# Designing a minibinder against a DUF302 domain-containing protein

A binder for this site on the DUF302 domain-containing protein from a Campylobacterota bacterium had to deal with mixed chemistry. Aromatic and aliphatic side chains lay close to charged groups and amides, and covering the nonpolar surface risked stripping water from its polar neighbours without giving them new partners.

Target sequence: MFKRFMVSILVISGTMLFAGNGIYKVSAKKDFSSALKSLTHTLDKQNLYIISKANISSTLKRMKNKLGADYNKQHFDSVTSIIFCNPFYANEVMNLDPDMMALCPLKIMLMEKNGKTTALFVLPTTHASKSSAKKVLKEIENKVKKALKSAGFK

Starting minibinder, 75 residues: QATMLERMMFRMIINIMRKSGAPPADLERLEELAEAEDVKGVFDAFLRLKAERPPSGLDRNQQMSLPLIEEYIAQ

The two are predicted to dock like this:
Amino acid sequence: MFKRFMVSILVISGTMLFAGNGIYKVSAKKDFSSALKSLTHTLDKQNLYIISKANISSTLKRMKNKLGADYNKQHFDSVTSIIFCNPFYANEVMNLDPDMMALCPLKIMLMEKNGKTTALFVLPTTHASKSSAKKVLKEIENKVKKALKSAGFK
Amino acid sequence: QATMLERMMFRMIINIMRKSGAPPADLERLEELAEAEDVKGVFDAFLRLKAERPPSGLDRNQQMSLPLIEEYIAQ
Repeated sequence: MFKRFMVSILVISGTMLFAGNGIYKVSAKKDFSSALKSLTHTLDKQNLYIISKANISSTLKRMKNKLGADYNKQHFDSVTSIIFCNPFYANEVMNLDPDMMALCPLKIMLMEKNGKTTALFVLPTTHASKSSAKKVLKEIENKVKKALKSAGFK
Repeated sequence: QATMLERMMFRMIINIMRKSGAPPADLERLEELAEAEDVKGVFDAFLRLKAERPPSGLDRNQQMSLPLIEEYIAQ
């Protein structure tokens, strides 16, 4: 009796270990400008529109002297977050589960080093397991992944 | 100058017409008007193209967006 119960517990624990941290990470052999141009176009085709950019690397570069030896130790050439949305998706998410608005607006972090740009995207559905907005958030997440793949990220 | 919402509507309009199979020349004209932020020009061209080639093949987001864009233009 207890031996079968212990096996069931281990299977459940193993399943939870594959949940990951919810960060989708893909790269393209493109510098930042080319990656941004391509991704802007492919996001647009998915009805996802860039509304703002936060240029982190330019802000840090202005602090270089104060940061000294701690400045940009990984040597990234560009670090910029792109913020994007679709107002009809935002309205749907808000109507279905207002707490999921904590995920809005969505963003992709673009980090370029030596002619290679990496995109980091926190998967909205990681936070939506019990949310009424789960299906809409999954639809948006699939569109973001499609846009990244179409822009040459893999 | 176009507002942020109007600039998003330009992109939605172009995507709706592309999905509906609009000729490349019509899409290029819409892109030119949108780049110039010519709000009336984009909306007039859209209404003409929509009358000539009714939107079709739209995804769920585009289907929900279309009547709201039309309502905005009518104001």

All structures and outcomes here were computed, with no affinity measurements behind them.

In the starting model, binder helix 1 laid Met4, Met8 and Met12 across a patch formed by target Tyr49, Ile51, Cys85, Pro87 and Phe88. Binder Arg11 formed a salt bridge with target Asp44, while binder Asn15 hydrogen-bonded to that residue's backbone and to target Asn47. Helix 4 and the preceding loop added polar contacts and further packing around target Phe88. Each candidate was made from the running best, initially this design, and compared with it.

1. L5E scored below the starting design and was set aside. Binder Leu5 had made no steady contact with the target, and the glutamate variant could not be placed with confidence, so the contacts did not explain the loss.

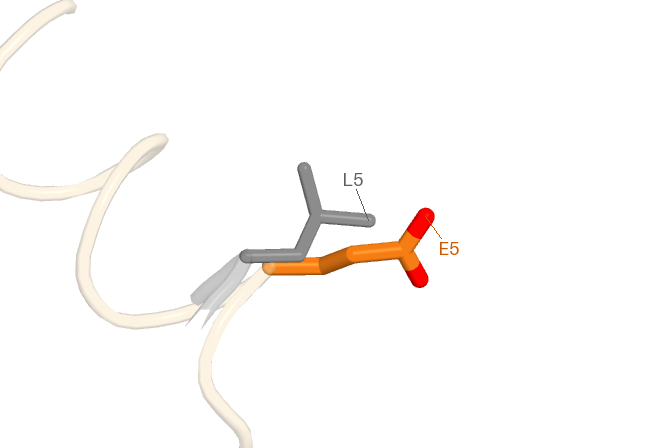
The L5E replacement, with the old side chain gray and the new one orange; target residues, blue in close-ups, were too distant to draw. The close-ups each come from a single predicted structure, whose polar contacts are dashed; the discussion ignores those that don't recur across predictions.

2. M8A scored about level with the running best and was not retained. Binder Met8 had packed against target Tyr49, Ile51, Cys85 and Pro87, whereas alanine reached only Pro87. A long side chain was apparently dispensable here.

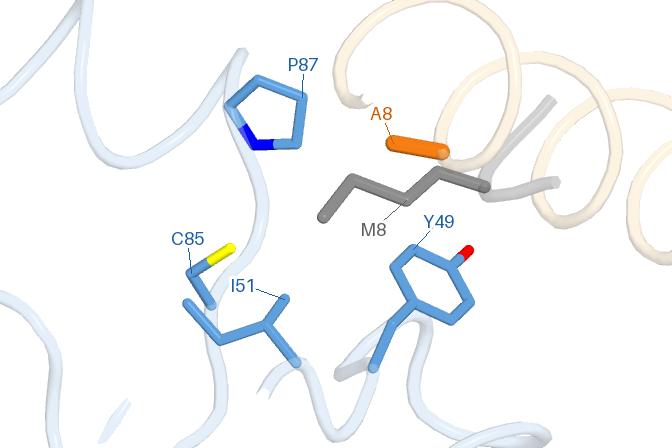
M8A beside target Tyr49, Ile51, Cys85 and Pro87.

3. R11M+S65I+L68M was predicted to diminish binding sharply, and no reliable model of the complex emerged. Methionine could not reproduce the salt bridge from binder Arg11 to target Asp44, a plausible cost. However, binder Ser65 and Leu68 had both rested on target Phe88, so their replacements may also have contributed.

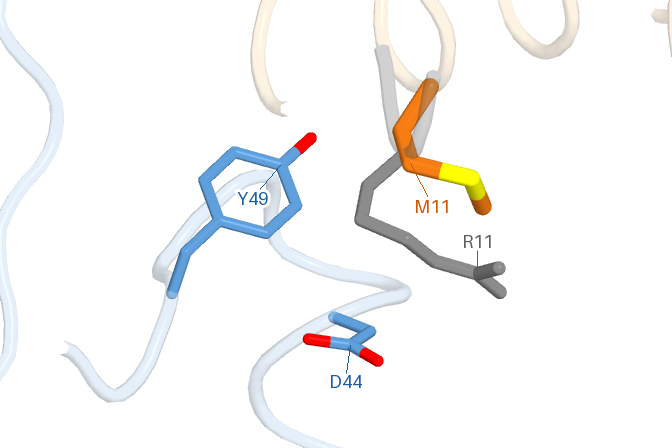
R11M with target Asp44 and Tyr49.

4. R60K was far superior by the score and became the running best. Binder Arg60 had formed salt bridges with target Glu92 and Glu139, yet lysine, despite carrying the same charge, held no steady contact. The bridge from binder Asp59 to target Lys143 also disappeared. Meanwhile, binder Arg7 gained a hydrogen bond to the backbone of target Ile51, and binder Arg11 and Asn15 gained packing against target Thr40 and Asp44, respectively. Releasing the salt bridges may have let helix 1 settle more favorably.

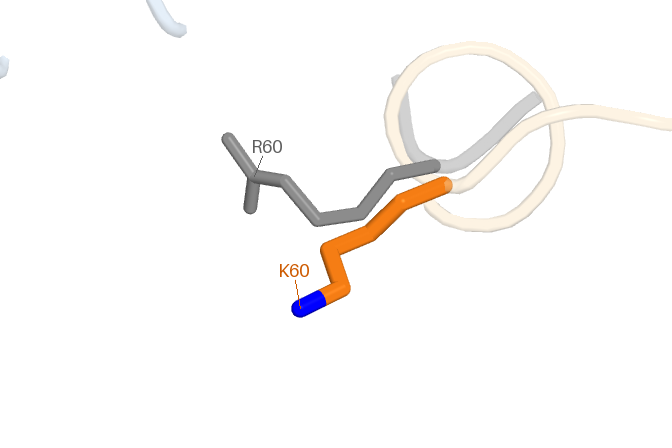
R60K, with the old binder laid onto the new pose and no target residue near enough to draw.

5. R7L+R11G+M64H scored far below the running best, and its position on the target was uncertain. The replacements removed the binder arginines that had engaged the target's Ile51 backbone and Asp44 carboxylate, along with the methionine against target Phe88. Glycine also tends to destabilize helices. These possible costs could not be separated.

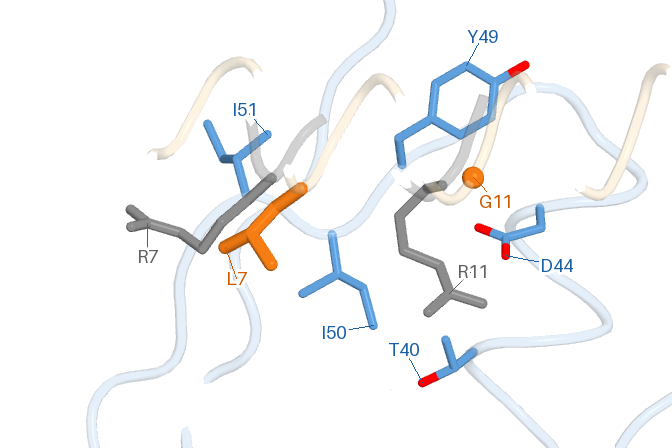
R11G and R7L near target Thr40, Asp44, Tyr49, Ile50 and Ile51.

6. L5E+M8L+P67A was predicted to improve binding, and all three replacements joined R60K in the running best. Binder Leu8 covered target Tyr49, Ile51 and Pro87 as methionine had, while binder positions 5 and 67 had no lasting contact before or after. Leucine may have fitted the patch with less flexibility, and alanine may have steadied helix 4, but neither was tested alone. The gain came despite new like-charge approaches, binder Arg18 to target Lys45 and binder Glu31 to target Asp44. L5E, unfavorable by itself earlier, was tolerated in this setting.

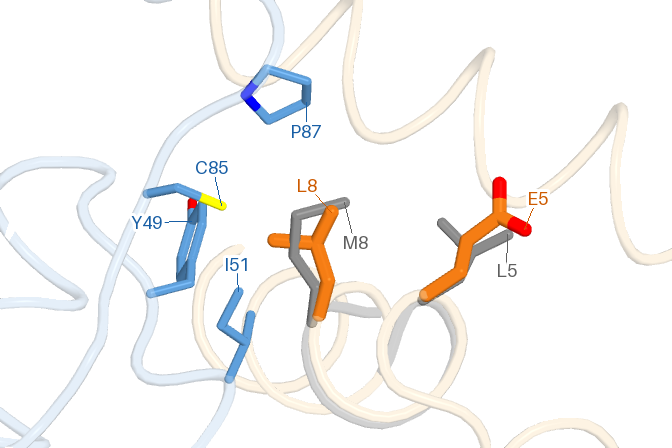
M8L and L5E, shown with target Tyr49, Ile51, Cys85 and Pro87.

7. L8Q was inferior by the score and was dropped. Glutamine touched the same target residues as leucine: Tyr49, Ile51 and Pro87. The likely difference was chemical, since an amide pressed against nonpolar surface gives up water without receiving hydrogen bonds in return.

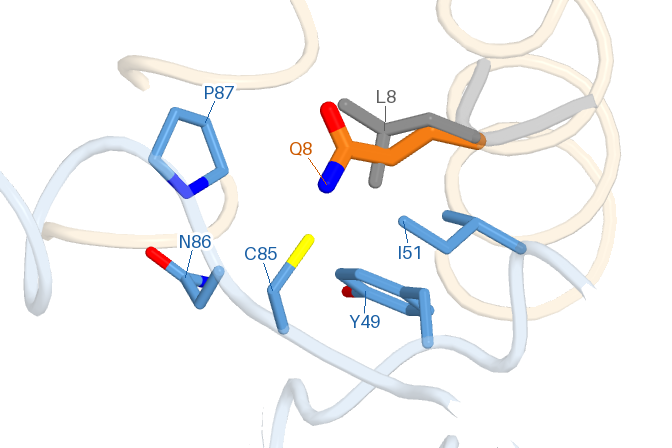
L8Q among target Tyr49, Ile51, Cys85, Asn86 and Pro87.

8. R11S+S56R+S65G was predicted to impair binding severely and yielded no dependable pose. Binder Ser56 had lacked steady contact and Ser65 had only grazed target Phe88, so the most evident loss was the hold of binder Arg11 on target Asp44 and Tyr49. A glycine in helix 4 could have added to the damage.

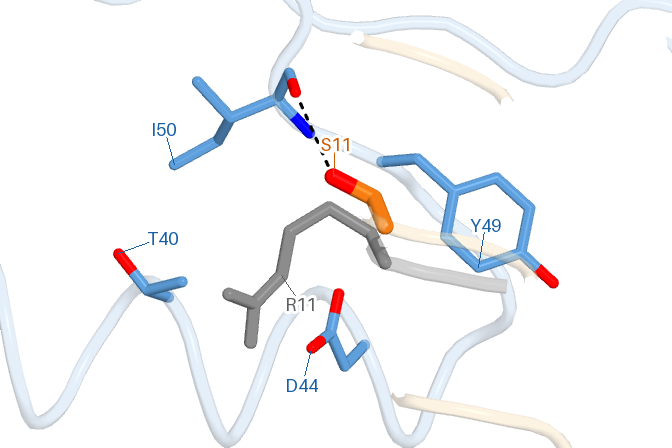
R11S with target Thr40, Asp44, Tyr49 and Ile50.

9. D59N scored below the running best. Binder Asp59, in the loop before helix 4, had hydrogen-bonded to target Asn47, whereas asparagine made only glancing contact. Because these side chains are similar in size, the result suggested that the carboxylate mattered, perhaps as the stronger hydrogen-bond acceptor.

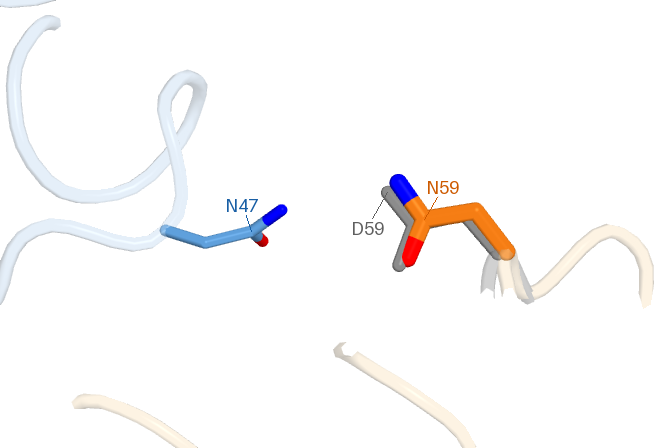
D59N beside target Asn47.

10. D59F+Q62W+S65Q proved far inferior by the score. Binder Asp59 and Gln62 had both hydrogen-bonded to target Asn47, but phenylalanine lost contact and tryptophan scarcely reached it. Binder Gln65 gained a hydrogen bond to target Tyr49 and packed against that ring and target Phe88. These additions apparently could not offset the loss of polar partners around Asn47.

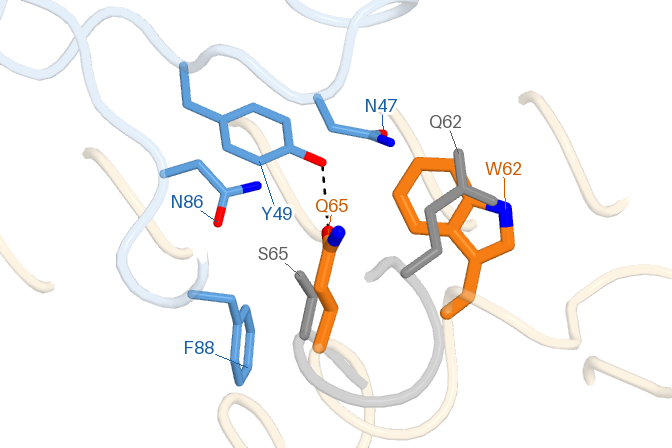
S65Q and Q62W with target Asn47, Tyr49, Asn86 and Phe88.

11. L8P+D59Q+M64Y fell far below the running best, with no trustworthy placement on the target. Proline lacks a backbone amide hydrogen and may have distorted helix 1 where binder Leu8 had met the nonpolar patch. The other replacements altered binder partners of target Asn47 and Phe88, leaving the cause unresolved.

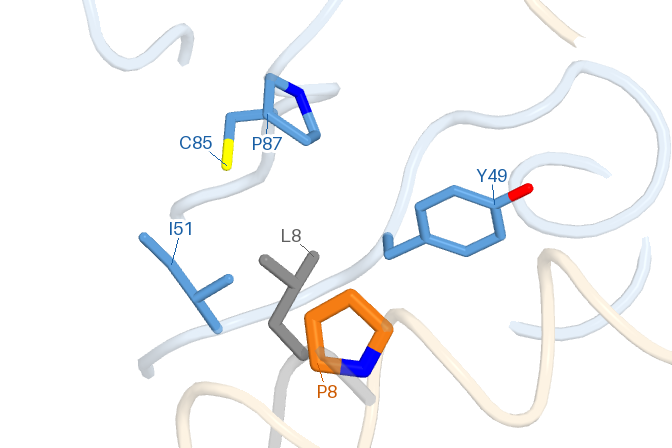
L8P near target Tyr49, Ile51, Cys85 and Pro87.

12. S65A left predicted binding essentially unchanged, and serine was kept. Either side chain at binder position 65 merely brushed target Phe88, suggesting that the hydroxyl contributed little.

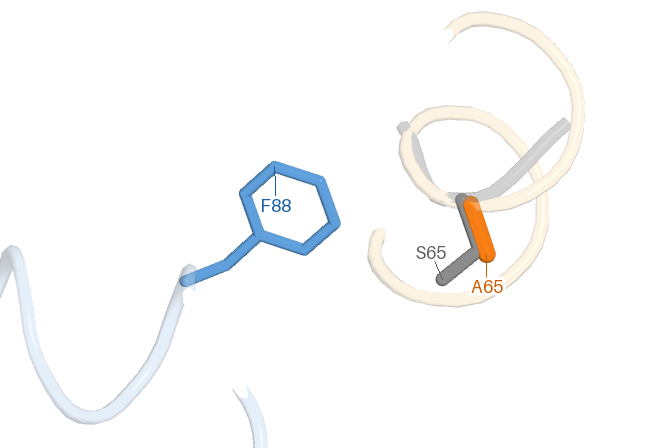
S65A beside target Phe88.

13. M64R scored on a par with the running best and was not adopted. Like binder Met64, arginine lay against target Phe88. Its aliphatic stem probably stood in for methionine while the charged tip could remain in water.

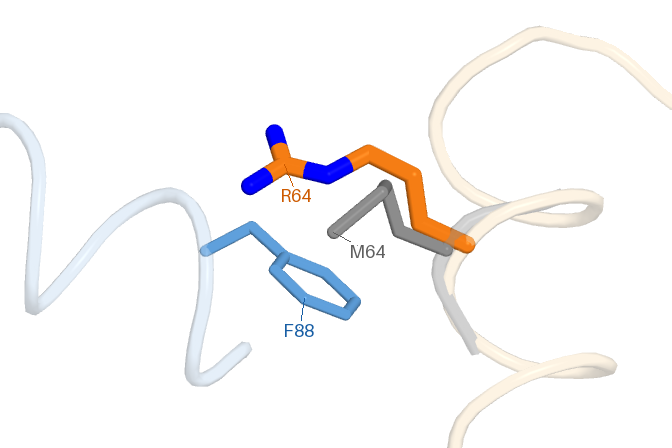
M64R beside target Phe88.

14. M12F was predicted to diminish binding greatly. Binder Met12 had contacted target Tyr49 and Pro87, but phenylalanine retained only Tyr49, and the hydrogen bond from binder Asp59 to target Asn47 was lost as well. A rigid ring presumably could not follow the surface as flexible methionine did, so being hydrophobic was not enough.

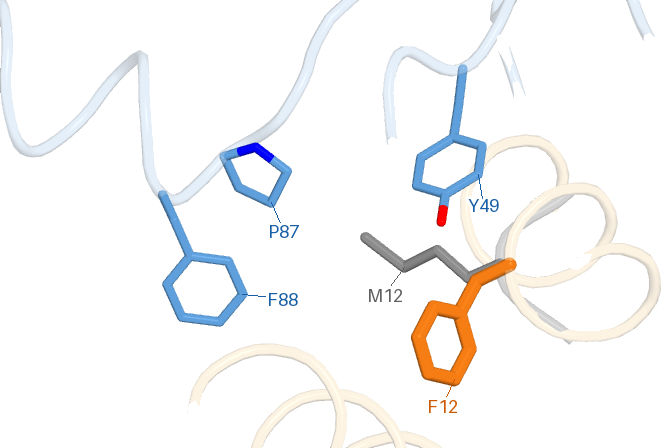
M12F with target Tyr49, Pro87 and Phe88.

15. R11L+N15Q+M64W scored far below the running best. Binder Leu11 and Gln15 still touched target Tyr49, but the salt bridge to target Asp44 vanished, as did the hydrogen bonds from binder Asn15 to the target's Asn47, Tyr49 and Asp44 backbone. Binder Trp64 spread over target Pro87 and Phe88. Extra packing seemed a poor substitute for the polar network, although no single replacement could be blamed.

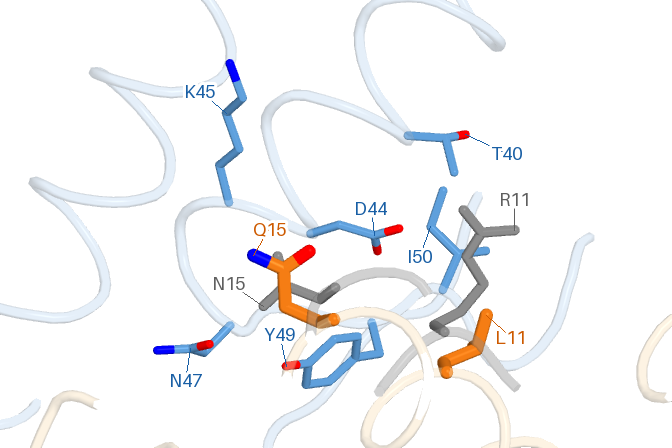
N15Q and R11L facing target Thr40, Asp44, Lys45, Asn47, Tyr49 and Ile50.

16. R7Y+R18K+N61D was predicted to impair binding. Binder Tyr7 leaned on target Ile51 without the backbone hydrogen bond that arginine had supplied. Binder Asp61 kept its predecessor's contacts with target Asn47 and Asn86 but lost Tyr89. Binder Lys18 no longer approached target Lys45, yet any relief of repulsion was evidently outweighed.

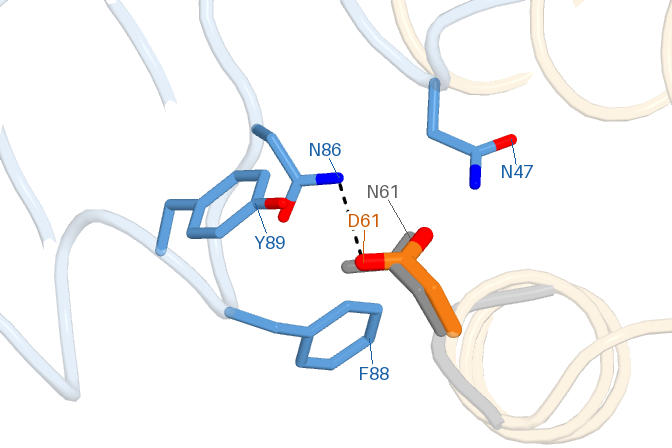
N61D with target Asn47, Asn86, Phe88 and Tyr89.

17. M4P+R11H+R18W was markedly inferior by the score. Binder His11 retained packing against target Asp44 and Tyr49 but offered a hydrogen bond in place of the salt bridge, while binder Trp18 rested on target Lys45. Binder positions 4, 7 and 8 all lost their contacts with target Ile51, consistent with proline disturbing the start of helix 1. Both this and the missing salt bridge may have mattered.

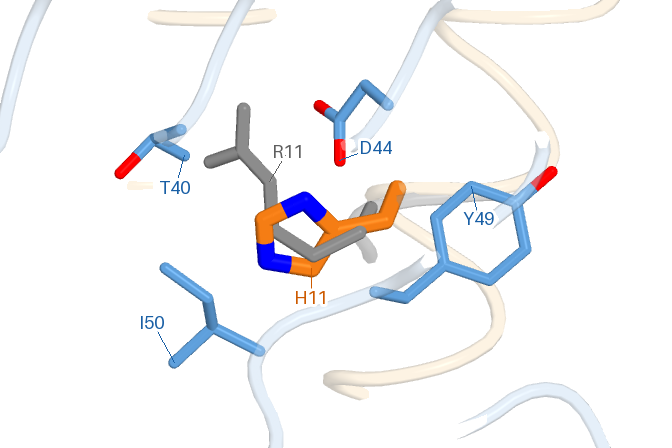
R11H near target Thr40, Asp44, Tyr49 and Ile50.

The best design overall was candidate 6, which carried L5E+M8L+R60K+P67A relative to the start. It scored far above the starting design, and its interface was predicted with confidence.

Final sequence: QATMEERLMFRMIINIMRKSGAPPADLERLEELAEAEDVKGVFDAFLRLKAERPPSGLDKNQQMSLALIEEYIAQ

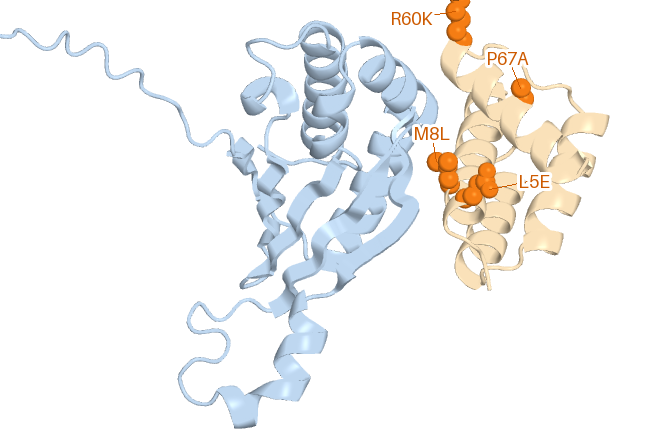
The final complex, with the target pale blue, the binder pale orange and side chains that differ from the start as orange spheres.

The predictions favored a binder whose helix 1 met both kinds of target surface. Over target Tyr49, Ile51 and Pro87, this meant nonpolar side chains: binder Met4, Leu8 and a flexible Met12. Beside them, it meant binder Arg7 bonding to the target Ile51 backbone, Arg11 pairing with target Asp44, and the short amide of Asn15 linking target Asp44, Asn47 and Tyr49. Every candidate lacking Arg11 scored far lower, although the evidence for all three polar positions came from combined replacements.

In the loop and helix 4, the models favored binder Asp59, Asn61 and Gln62 as polar partners around target Asn47 and Asn86, and lysine over arginine at binder position 60. Near target Phe88 they were more permissive, accepting methionine or arginine at binder position 64 and serine or alanine at 65. In the binder, they argued against glutamine at position 8, phenylalanine at 12, a neutral amide at 59, and combinations that put proline in helix 1 or traded the polar network for hydrophobic bulk.